The target is an HTH arsR-type domain-containing protein: MSKQELPLVDAGQACCAPLVCAPLTEAEAGELAPLFKAIGDPVRLRLLSLIACHEGGEACVCDLTDAFELTPPTISHHLKVLKQAGLIDSQRRGTWVYYWLNPGVLERLSAVLGPRALVSA

The starting binder is a nanobody, numbered sequentially along its chain: EVQLVESGGGVVQPGGSLRLSCAASGFTFSDYSMYWYRQAAGIERELIARITRRGSTLYVDSVKGRFTISRDNSENTMYLQMNSLRAEDTGLYYCAKEGVPEETDDIILIWGQGTLVTVSS

The two are predicted to dock like this:
């Protein structure tokens, strides 16, 4: 009795492990990768956090530049990278520009990395 | 119109002291973080010190313990006290504020004309 090969003769079983969820498609990966590239920097990650944590969900650029040991033009460059990636948006209000996270963007990123149960809604 | 006028530069021996002033007008001084930069011959302007709207200070390593930035909001004036001056501190010292030009979201620096500091024996 050769028990080692009997389970493998069950018809319909794949020789490789089956998928347990839907992997990202090429199109989905193409849409998400620029977002991860934009946050893959310590300064930009801190900027996103600062913006998200400001009361009202909006941060004045003056508070963002004050939080760093970097020059205002350097912070401006990082904010542009985040904005061009679609992670944040901005509006001039009088003398200052205000920044906020685009709705749902953090949910999109967390859905890629989180348990499937977090996206069952 | 925004104006920043530096003064207090001059010739001083190594180990000496100078106090620079930046007189500001054309904007609400107390609403802005203020900066000191310097430029040695043939080199780009480099950050020296920053003082935030709330009075928090930042210094580059080369001047820590020797330079003190301060502001007097009632006089619309920022100061740089420079002690224990060295030959490498020679350069043109600029006062700056951050700004956002009307046609762009870029954060830029708005500069004064500079005051010359020469440290020589």
């Amino acid at each position: 009795m050769s028990k080692q090969e009997l389970p493998l003769v069950d018809a319909g079983q794949a020789c490789c492990a089956p998928l347990v969820c839907a992997p990202l498609t090429e199109a989905e990966a193409g849409e998400l990768a620029p977002l991860f590239k934009a946050i893959g920097d310590p300064v930009r990650l801190r900027l996103l956090s600062l913006i998200a944590c400001h009361e009202g969900g909006e941060a004045c650029v003056c508070d963002l530049t004050d939080a760093f040991e970097l020059t205002p033009p350097t912070i401006s460059h990082h904010l542009k990278v985040l904005k061009q990636a679609g992670l944040i948006d901005s509006q001039r209000r009088g003398t200052w520009v205000y920044y906020w996270l685009n709705p749902g963007v953090l949910e999109r990123l967390s859905a890629v990395l989180g348990p499937r149960a977090l996206v069952s809604a | 119109e925004v104006q920043l006028v530096e003064s207090g530069g001059g010739v001083v021996q190594p180990g000496g002291s100078l106090r620079l002033s930046c007189a500001a007008s054309g904007f609400t001084f107390s609403d802005y973080s203020m900066y000191w930069y310097r430029q040695a011959a043939g080199i780009e302007r480099e950050l020296i010190a920053r003082i935030t709207r709330r009075g928090s200070t930042l210094y580059v390593d080369s001047v820590k313990g020797r330079f003190t930035i301060s502001r007097d909001n009632s006089e619309n004036t920022m100061y740089l006290q420079m002690n224990s001056l060295r030959a490498e501190d020679t350069g043109l010292y600029y006062c700056a504020k951050e700004g956002v030009p009307e046609e762009t979201d870029d954060i830029i620096l708005i500069w004064g004309q500079g005051t010359l500091v020469t440290v020589s024996s």

All structures and binding effects here are computed estimates, and confirming them would take experiments.

## Design 1: Position 98

The mutation p.Glu98Met is predicted to bind more tightly than the start and becomes the running best. The binder's Glu98 hydrogen-bonds to target Thr65 and rests against Pro72 and Trp96. Methionine gives up that bond but lies against target Cys62, Thr65, Pro72 and Trp96. This largely nonpolar patch probably suits a flexible, uncharged side chain better than a carboxylate.

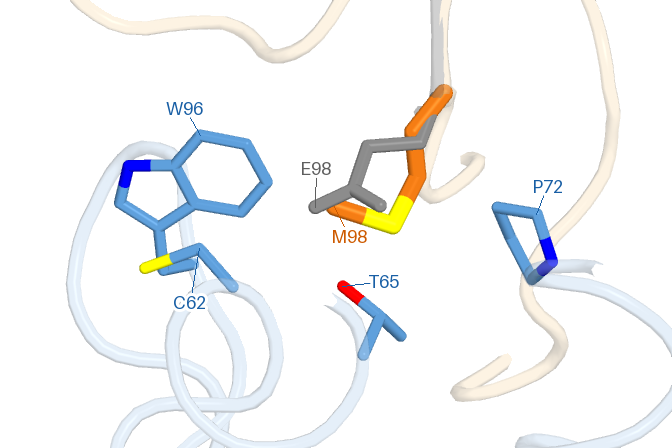
The p.Glu98Met site, with the old side chain in gray, the new one in orange, and target Cys62, Thr65, Pro72 and Trp96 in blue. Only one of the repeated predictions is pictured each time, with dashes for its possible hydrogen bonds; some don't hold up in repeat predictions, and the text doesn't count them.

## Design 2: Positions 58 and 105

With p.Leu58Tyr/p.Asp105Gly, predicted binding is essentially unchanged, so the running best stays. Tyrosine meets target Glu69 as leucine does. Glycine loses the aspartate's salt bridge to target Lys83 and hydrogen bond to Ser90. New contacts elsewhere, including binder Leu47 against target Thr71, may offset the loss.

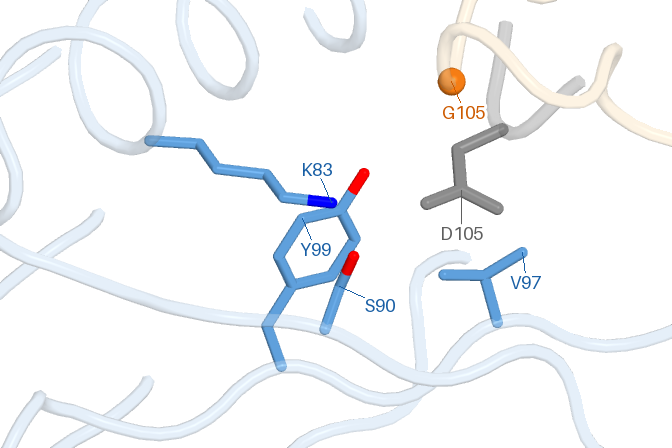
The p.Asp105Gly site with target Lys83, Ser90, Val97 and Tyr99.

## Design 3: Positions 32 and 105

The pair p.Tyr32Leu/p.Asp105Pro is computed to be unfavorable. Leucine keeps the contact with target Trp96, while proline forfeits the bonds to Lys83 and Ser90. Design 2 loses those without a net penalty, so proline's rigidity or the smaller side chain at 32 may contribute.

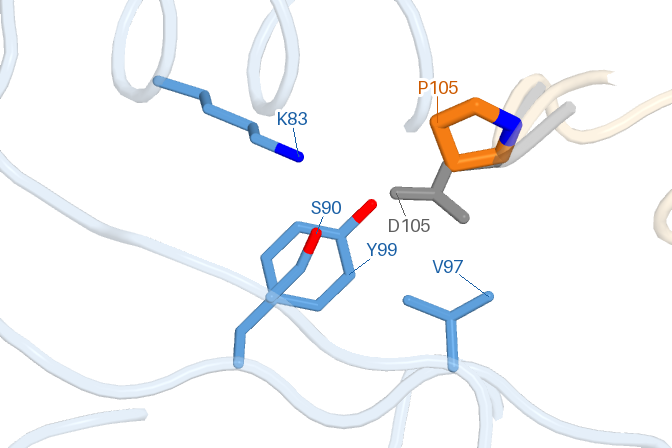
The p.Asp105Pro site with target Lys83, Ser90, Val97 and Tyr99.

## Design 4: Position 107

A binder carrying p.Ile107Phe is predicted to bind more weakly. Both residues touch target Val61 and make a backbone hydrogen bond to Ser76, but the ring trades Pro72 for Thr65 and Leu79. Isoleucine's compact, branched shape may fit this spot better.

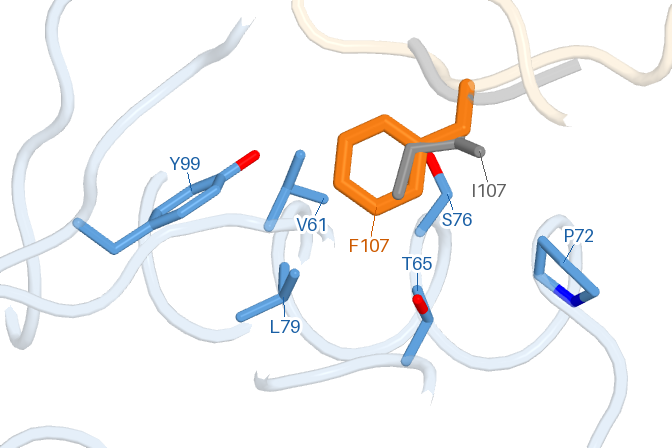
The p.Ile107Phe site among target Val61, Thr65, Pro72, Ser76 and Leu79.

## Design 5: Position 33

The mutation p.Ser33Arg is computed to be strongly unfavorable. Serine hydrogen-bonds to target Asp66, whereas arginine forms a salt bridge there and bonds to the backbone of Thr65. Meanwhile, binder Arg50 loses its hydrogen bond to the backbone of target Phe68. With binder Arg50 and Arg53 already engaging Asp66, another large cation probably crowds the site.

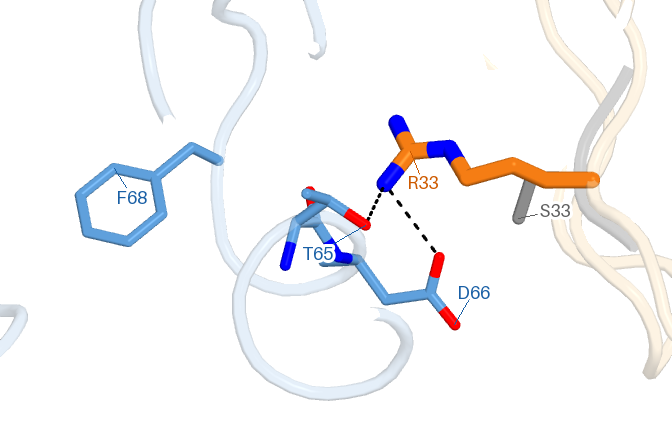
The p.Ser33Arg site beside target Thr65, Asp66 and Phe68.

## Design 6: Positions 58, 99 and 105

Together, p.Leu58Phe/p.Gly99His/p.Asp105Glu are computed to be favorable, and all three join Met98 in the running best. Phenylalanine still lies against target Glu69, and position 99 makes no lasting target contact before or after. Glutamate preserves the aspartate's links to target Lys83, Ser90 and Val97. Binder Leu47 gains contact with target Thr71, but such similar interfaces do not reveal which mutation helps.

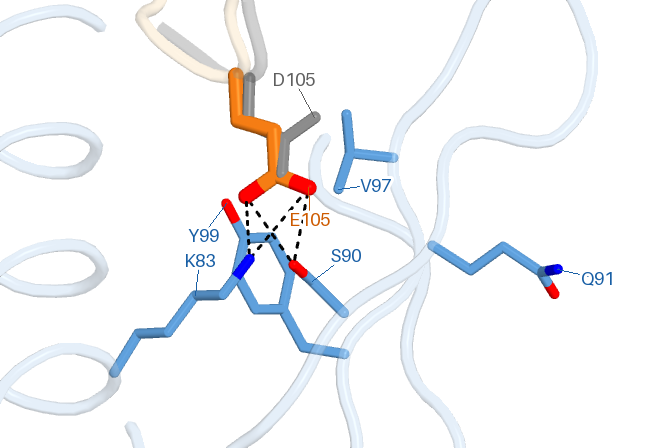
The p.Asp105Glu site with target Lys83, Ser90 and Val97.

## Design 7: Positions 50, 53 and 98

The p.Arg50Ile/p.Arg53Phe/p.Met98His design is predicted to bind far more weakly. Removing the arginines erases hydrogen bonds to the target backbone at Asp66 and Phe68, along with salt bridges to Asp63 and Asp66. Histidine also lacks methionine's contact with target Thr65. Stripping an acidic patch of its positive partners is a likely cost, though it is not tested alone.

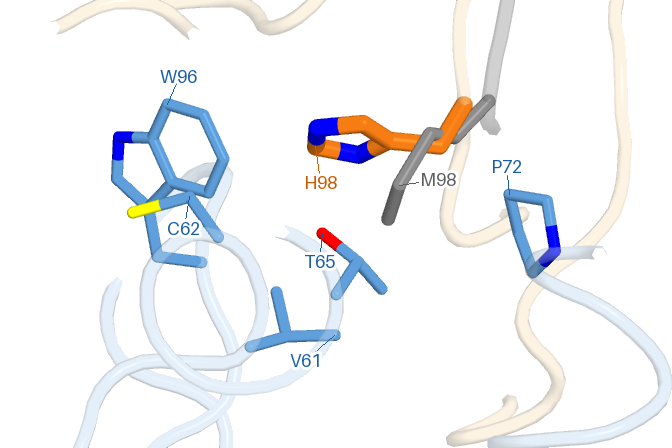
The p.Met98His site with target Cys62, Thr65, Pro72 and Trp96.

## Design 8: Positions 52, 98 and 105

The combination p.Thr52Ser/p.Met98Val/p.Glu105Asp is computed to be highly unfavorable. Every side chain shrinks: serine only grazes target Asp66, where threonine sits snugly, and valine falls short of Thr65. Aspartate keeps glutamate's partners, so the visible losses point to looser packing at 52 and 98.

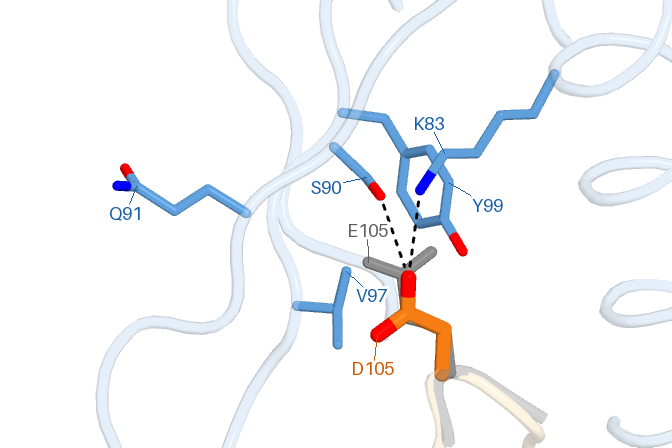
The p.Glu105Asp site with target Lys83, Ser90 and Val97.

## Design 9: Positions 54 and 100

With p.Arg54Lys/p.Val100Ile, the binder is predicted to bind more tightly, and both mutations enter the running best. Lysine drops the arginine's salt bridge to target Asp63. Isoleucine retains valine's backbone hydrogen bond to target Arg92 and contact with Trp96, and also nestles against Arg92 and Val97. Its extra carbon plausibly fills spare room, although the two mutations' effects cannot be separated.

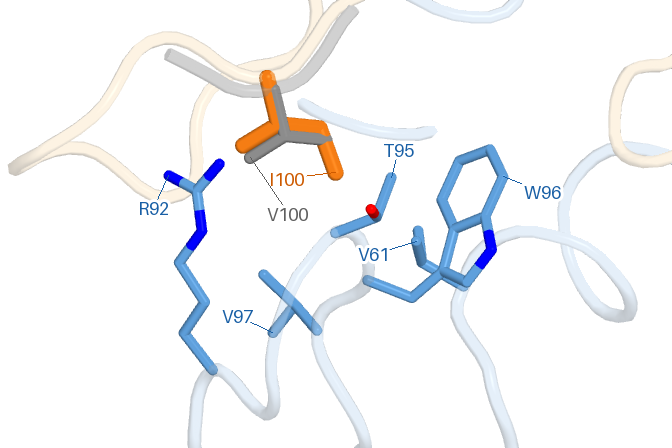
The p.Val100Ile site against target Arg92, Trp96 and Val97.

## Design 10: Positions 98 and 105

Restoring two starting residues through p.Met98Glu/p.Glu105Asp is computed to be strongly unfavorable. Glu98 regains its hydrogen bond to target Thr65 but lets go of Cys62 and Trp96. Asp105 keeps its polar bonds while losing target Val97. As in Design 1, nonpolar contact seems worth more at 98 than a hydrogen bond.

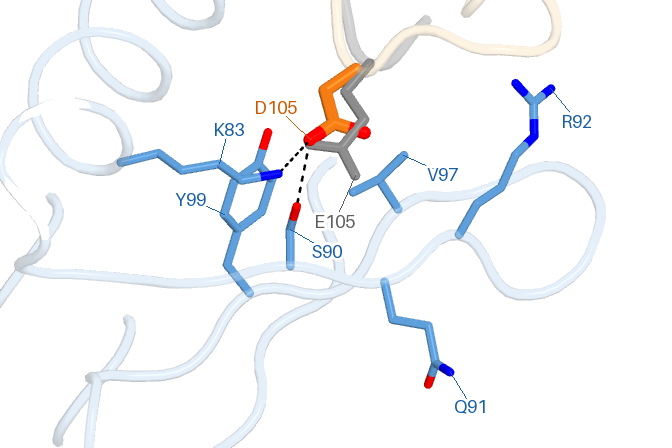
The p.Glu105Asp site near target Lys83, Ser90, Arg92 and Val97.

## Design 11: Positions 100 and 101

The p.Ile100Phe/p.Pro101Gly design is predicted to bind more weakly. Phenylalanine reaches target Val61 but loses both packing and the backbone hydrogen bond with Arg92, and binder Met98 slips off target Cys62. Glycine keeps proline's backbone bond to Arg92, yet may leave the loop floppier.

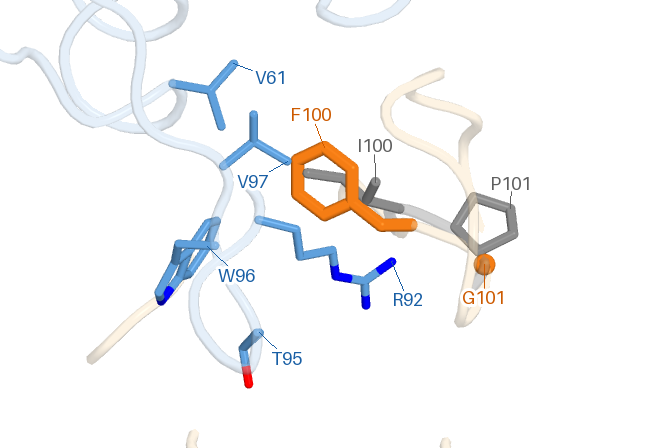
The p.Ile100Phe/p.Pro101Gly sites with target Val61, Arg92, Trp96 and Val97.

## Design 12: Positions 98, 100 and 103

Combining p.Met98Ile/p.Ile100Trp/p.Glu103Asp is computed to be very unfavorable. Ile98 lacks methionine's contacts with target Cys62 and Trp96. Trp100 touches both, but no longer leans on target Arg92, though the backbone bond survives. Asp103 loses glutamate's faint brush with that arginine. Extra bulk at 100 apparently cannot replace what is lost.

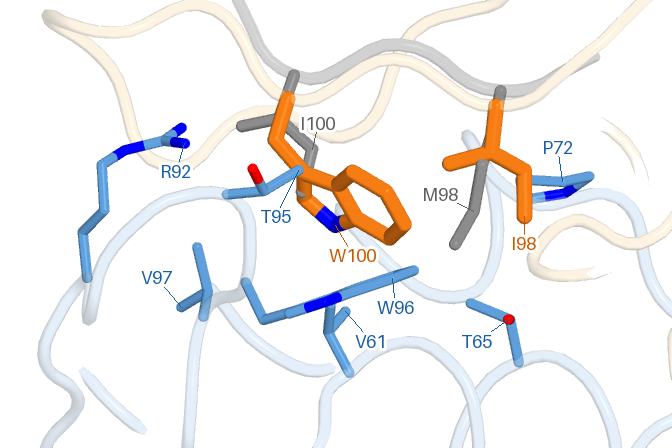
The p.Met98Ile/p.Ile100Trp sites with target Thr65, Pro72, Arg92 and Trp96.

## Design 13: Position 101

On its own, p.Pro101Asp is predicted to bind more weakly. The backbone hydrogen bond to target Arg92 persists, and binder Ile107 even picks up target Val61, so the contacts do not explain the result. Proline may help by holding the CDR3 loop in shape.

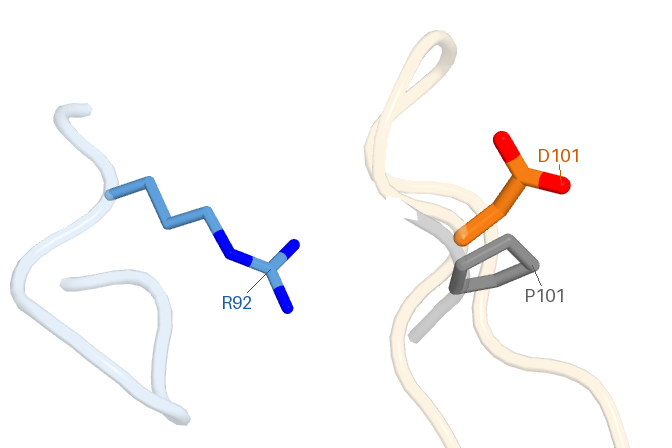
The p.Pro101Asp site beside target Arg92.

## Design 14: Positions 52, 98 and 109

A binder with p.Thr52His/p.Met98Lys/p.Leu109Met is predicted to bind much more weakly. His52 leaves target Asp66 to hydrogen-bond with Asp63, Lys98 trades target Cys62 for polar bonds to Thr65 and Asp66, and Met109 loses target Pro73. Binder Ser33 and Arg50 also stop hydrogen-bonding to Asp66. As in Design 5, a new salt bridge may come at the expense of the existing network.

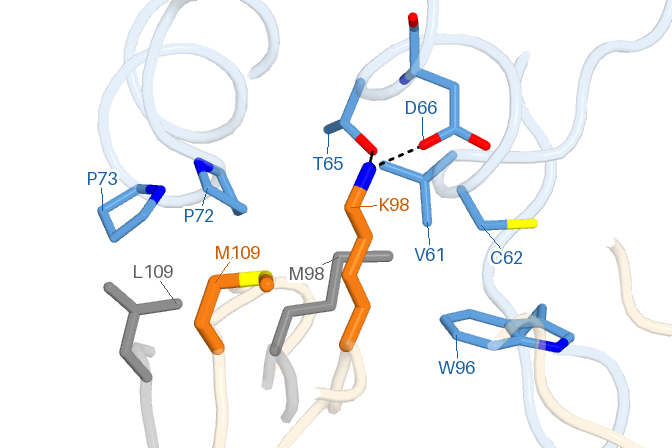
The p.Met98Lys/p.Leu109Met sites with target Thr65, Asp66, Pro72 and Pro73.

## Design 15: Positions 58, 98 and 105

The set p.Phe58Leu/p.Met98Glu/p.Glu105Asp is computed to be strongly unfavorable. Positions 58 and 105 keep their partners. Glu98 again hydrogen-bonds to target Thr65 and loses Cys62 and Trp96, and here it sits near Asp66, where like charges probably repel.

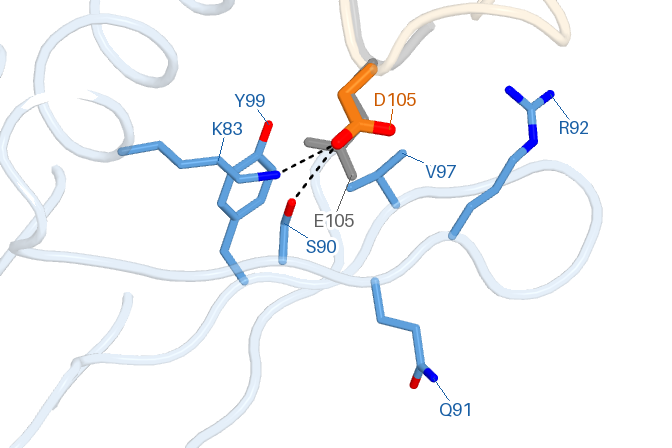
The p.Glu105Asp site with target Lys83, Ser90, Gln91 and Val97.

## What this target wants

The overall best is Design 9, which carries p.Arg54Lys/p.Leu58Phe/p.Glu98Met/p.Gly99His/p.Val100Ile/p.Asp105Glu. It is predicted to bind far more tightly than the start, with a confidently modelled interface.

Its sequence is: EVQLVESGGGVVQPGGSLRLSCAASGFTFSDYSMYWYRQAAGIERELIARITRKGSTFYVDSVKGRFTISRDNSENTMYLQMNSLRAEDTGLYYCAKMHIPEETEDIILIWGQGTLVTVSS

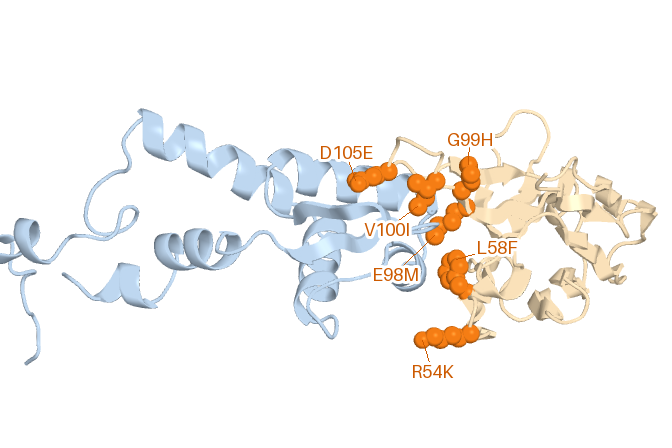
The final complex, with the target in pale blue, the binder in pale orange, and side chains that differ from the start as orange spheres.

In CDR3, the predictions favor nonpolar side chains of moderate size. The clearest case is methionine at 98, spanning target Cys62, Thr65, Pro72 and Trp96. Isoleucine suits 107 and probably 100, proline is preferred to aspartate at 101, and Leu109 covers target Pro72 and Pro73. Binder Glu105 and Asp106 pair with target Lys83 and Lys80, although the salt bridge from 105 appears dispensable in one design.

Around target Asp63 and Asp66, the predictions favor keeping the binder's small, polar Ser33 and Thr52 alongside Arg50 and Arg53. They argue against crowding more positive charge onto Asp66, placing charged or shorter residues at 98, and putting aromatic rings at 100 or 107. Several of these lessons rest on combined mutations, but together they suggest that fit matters more here than added bulk or charge.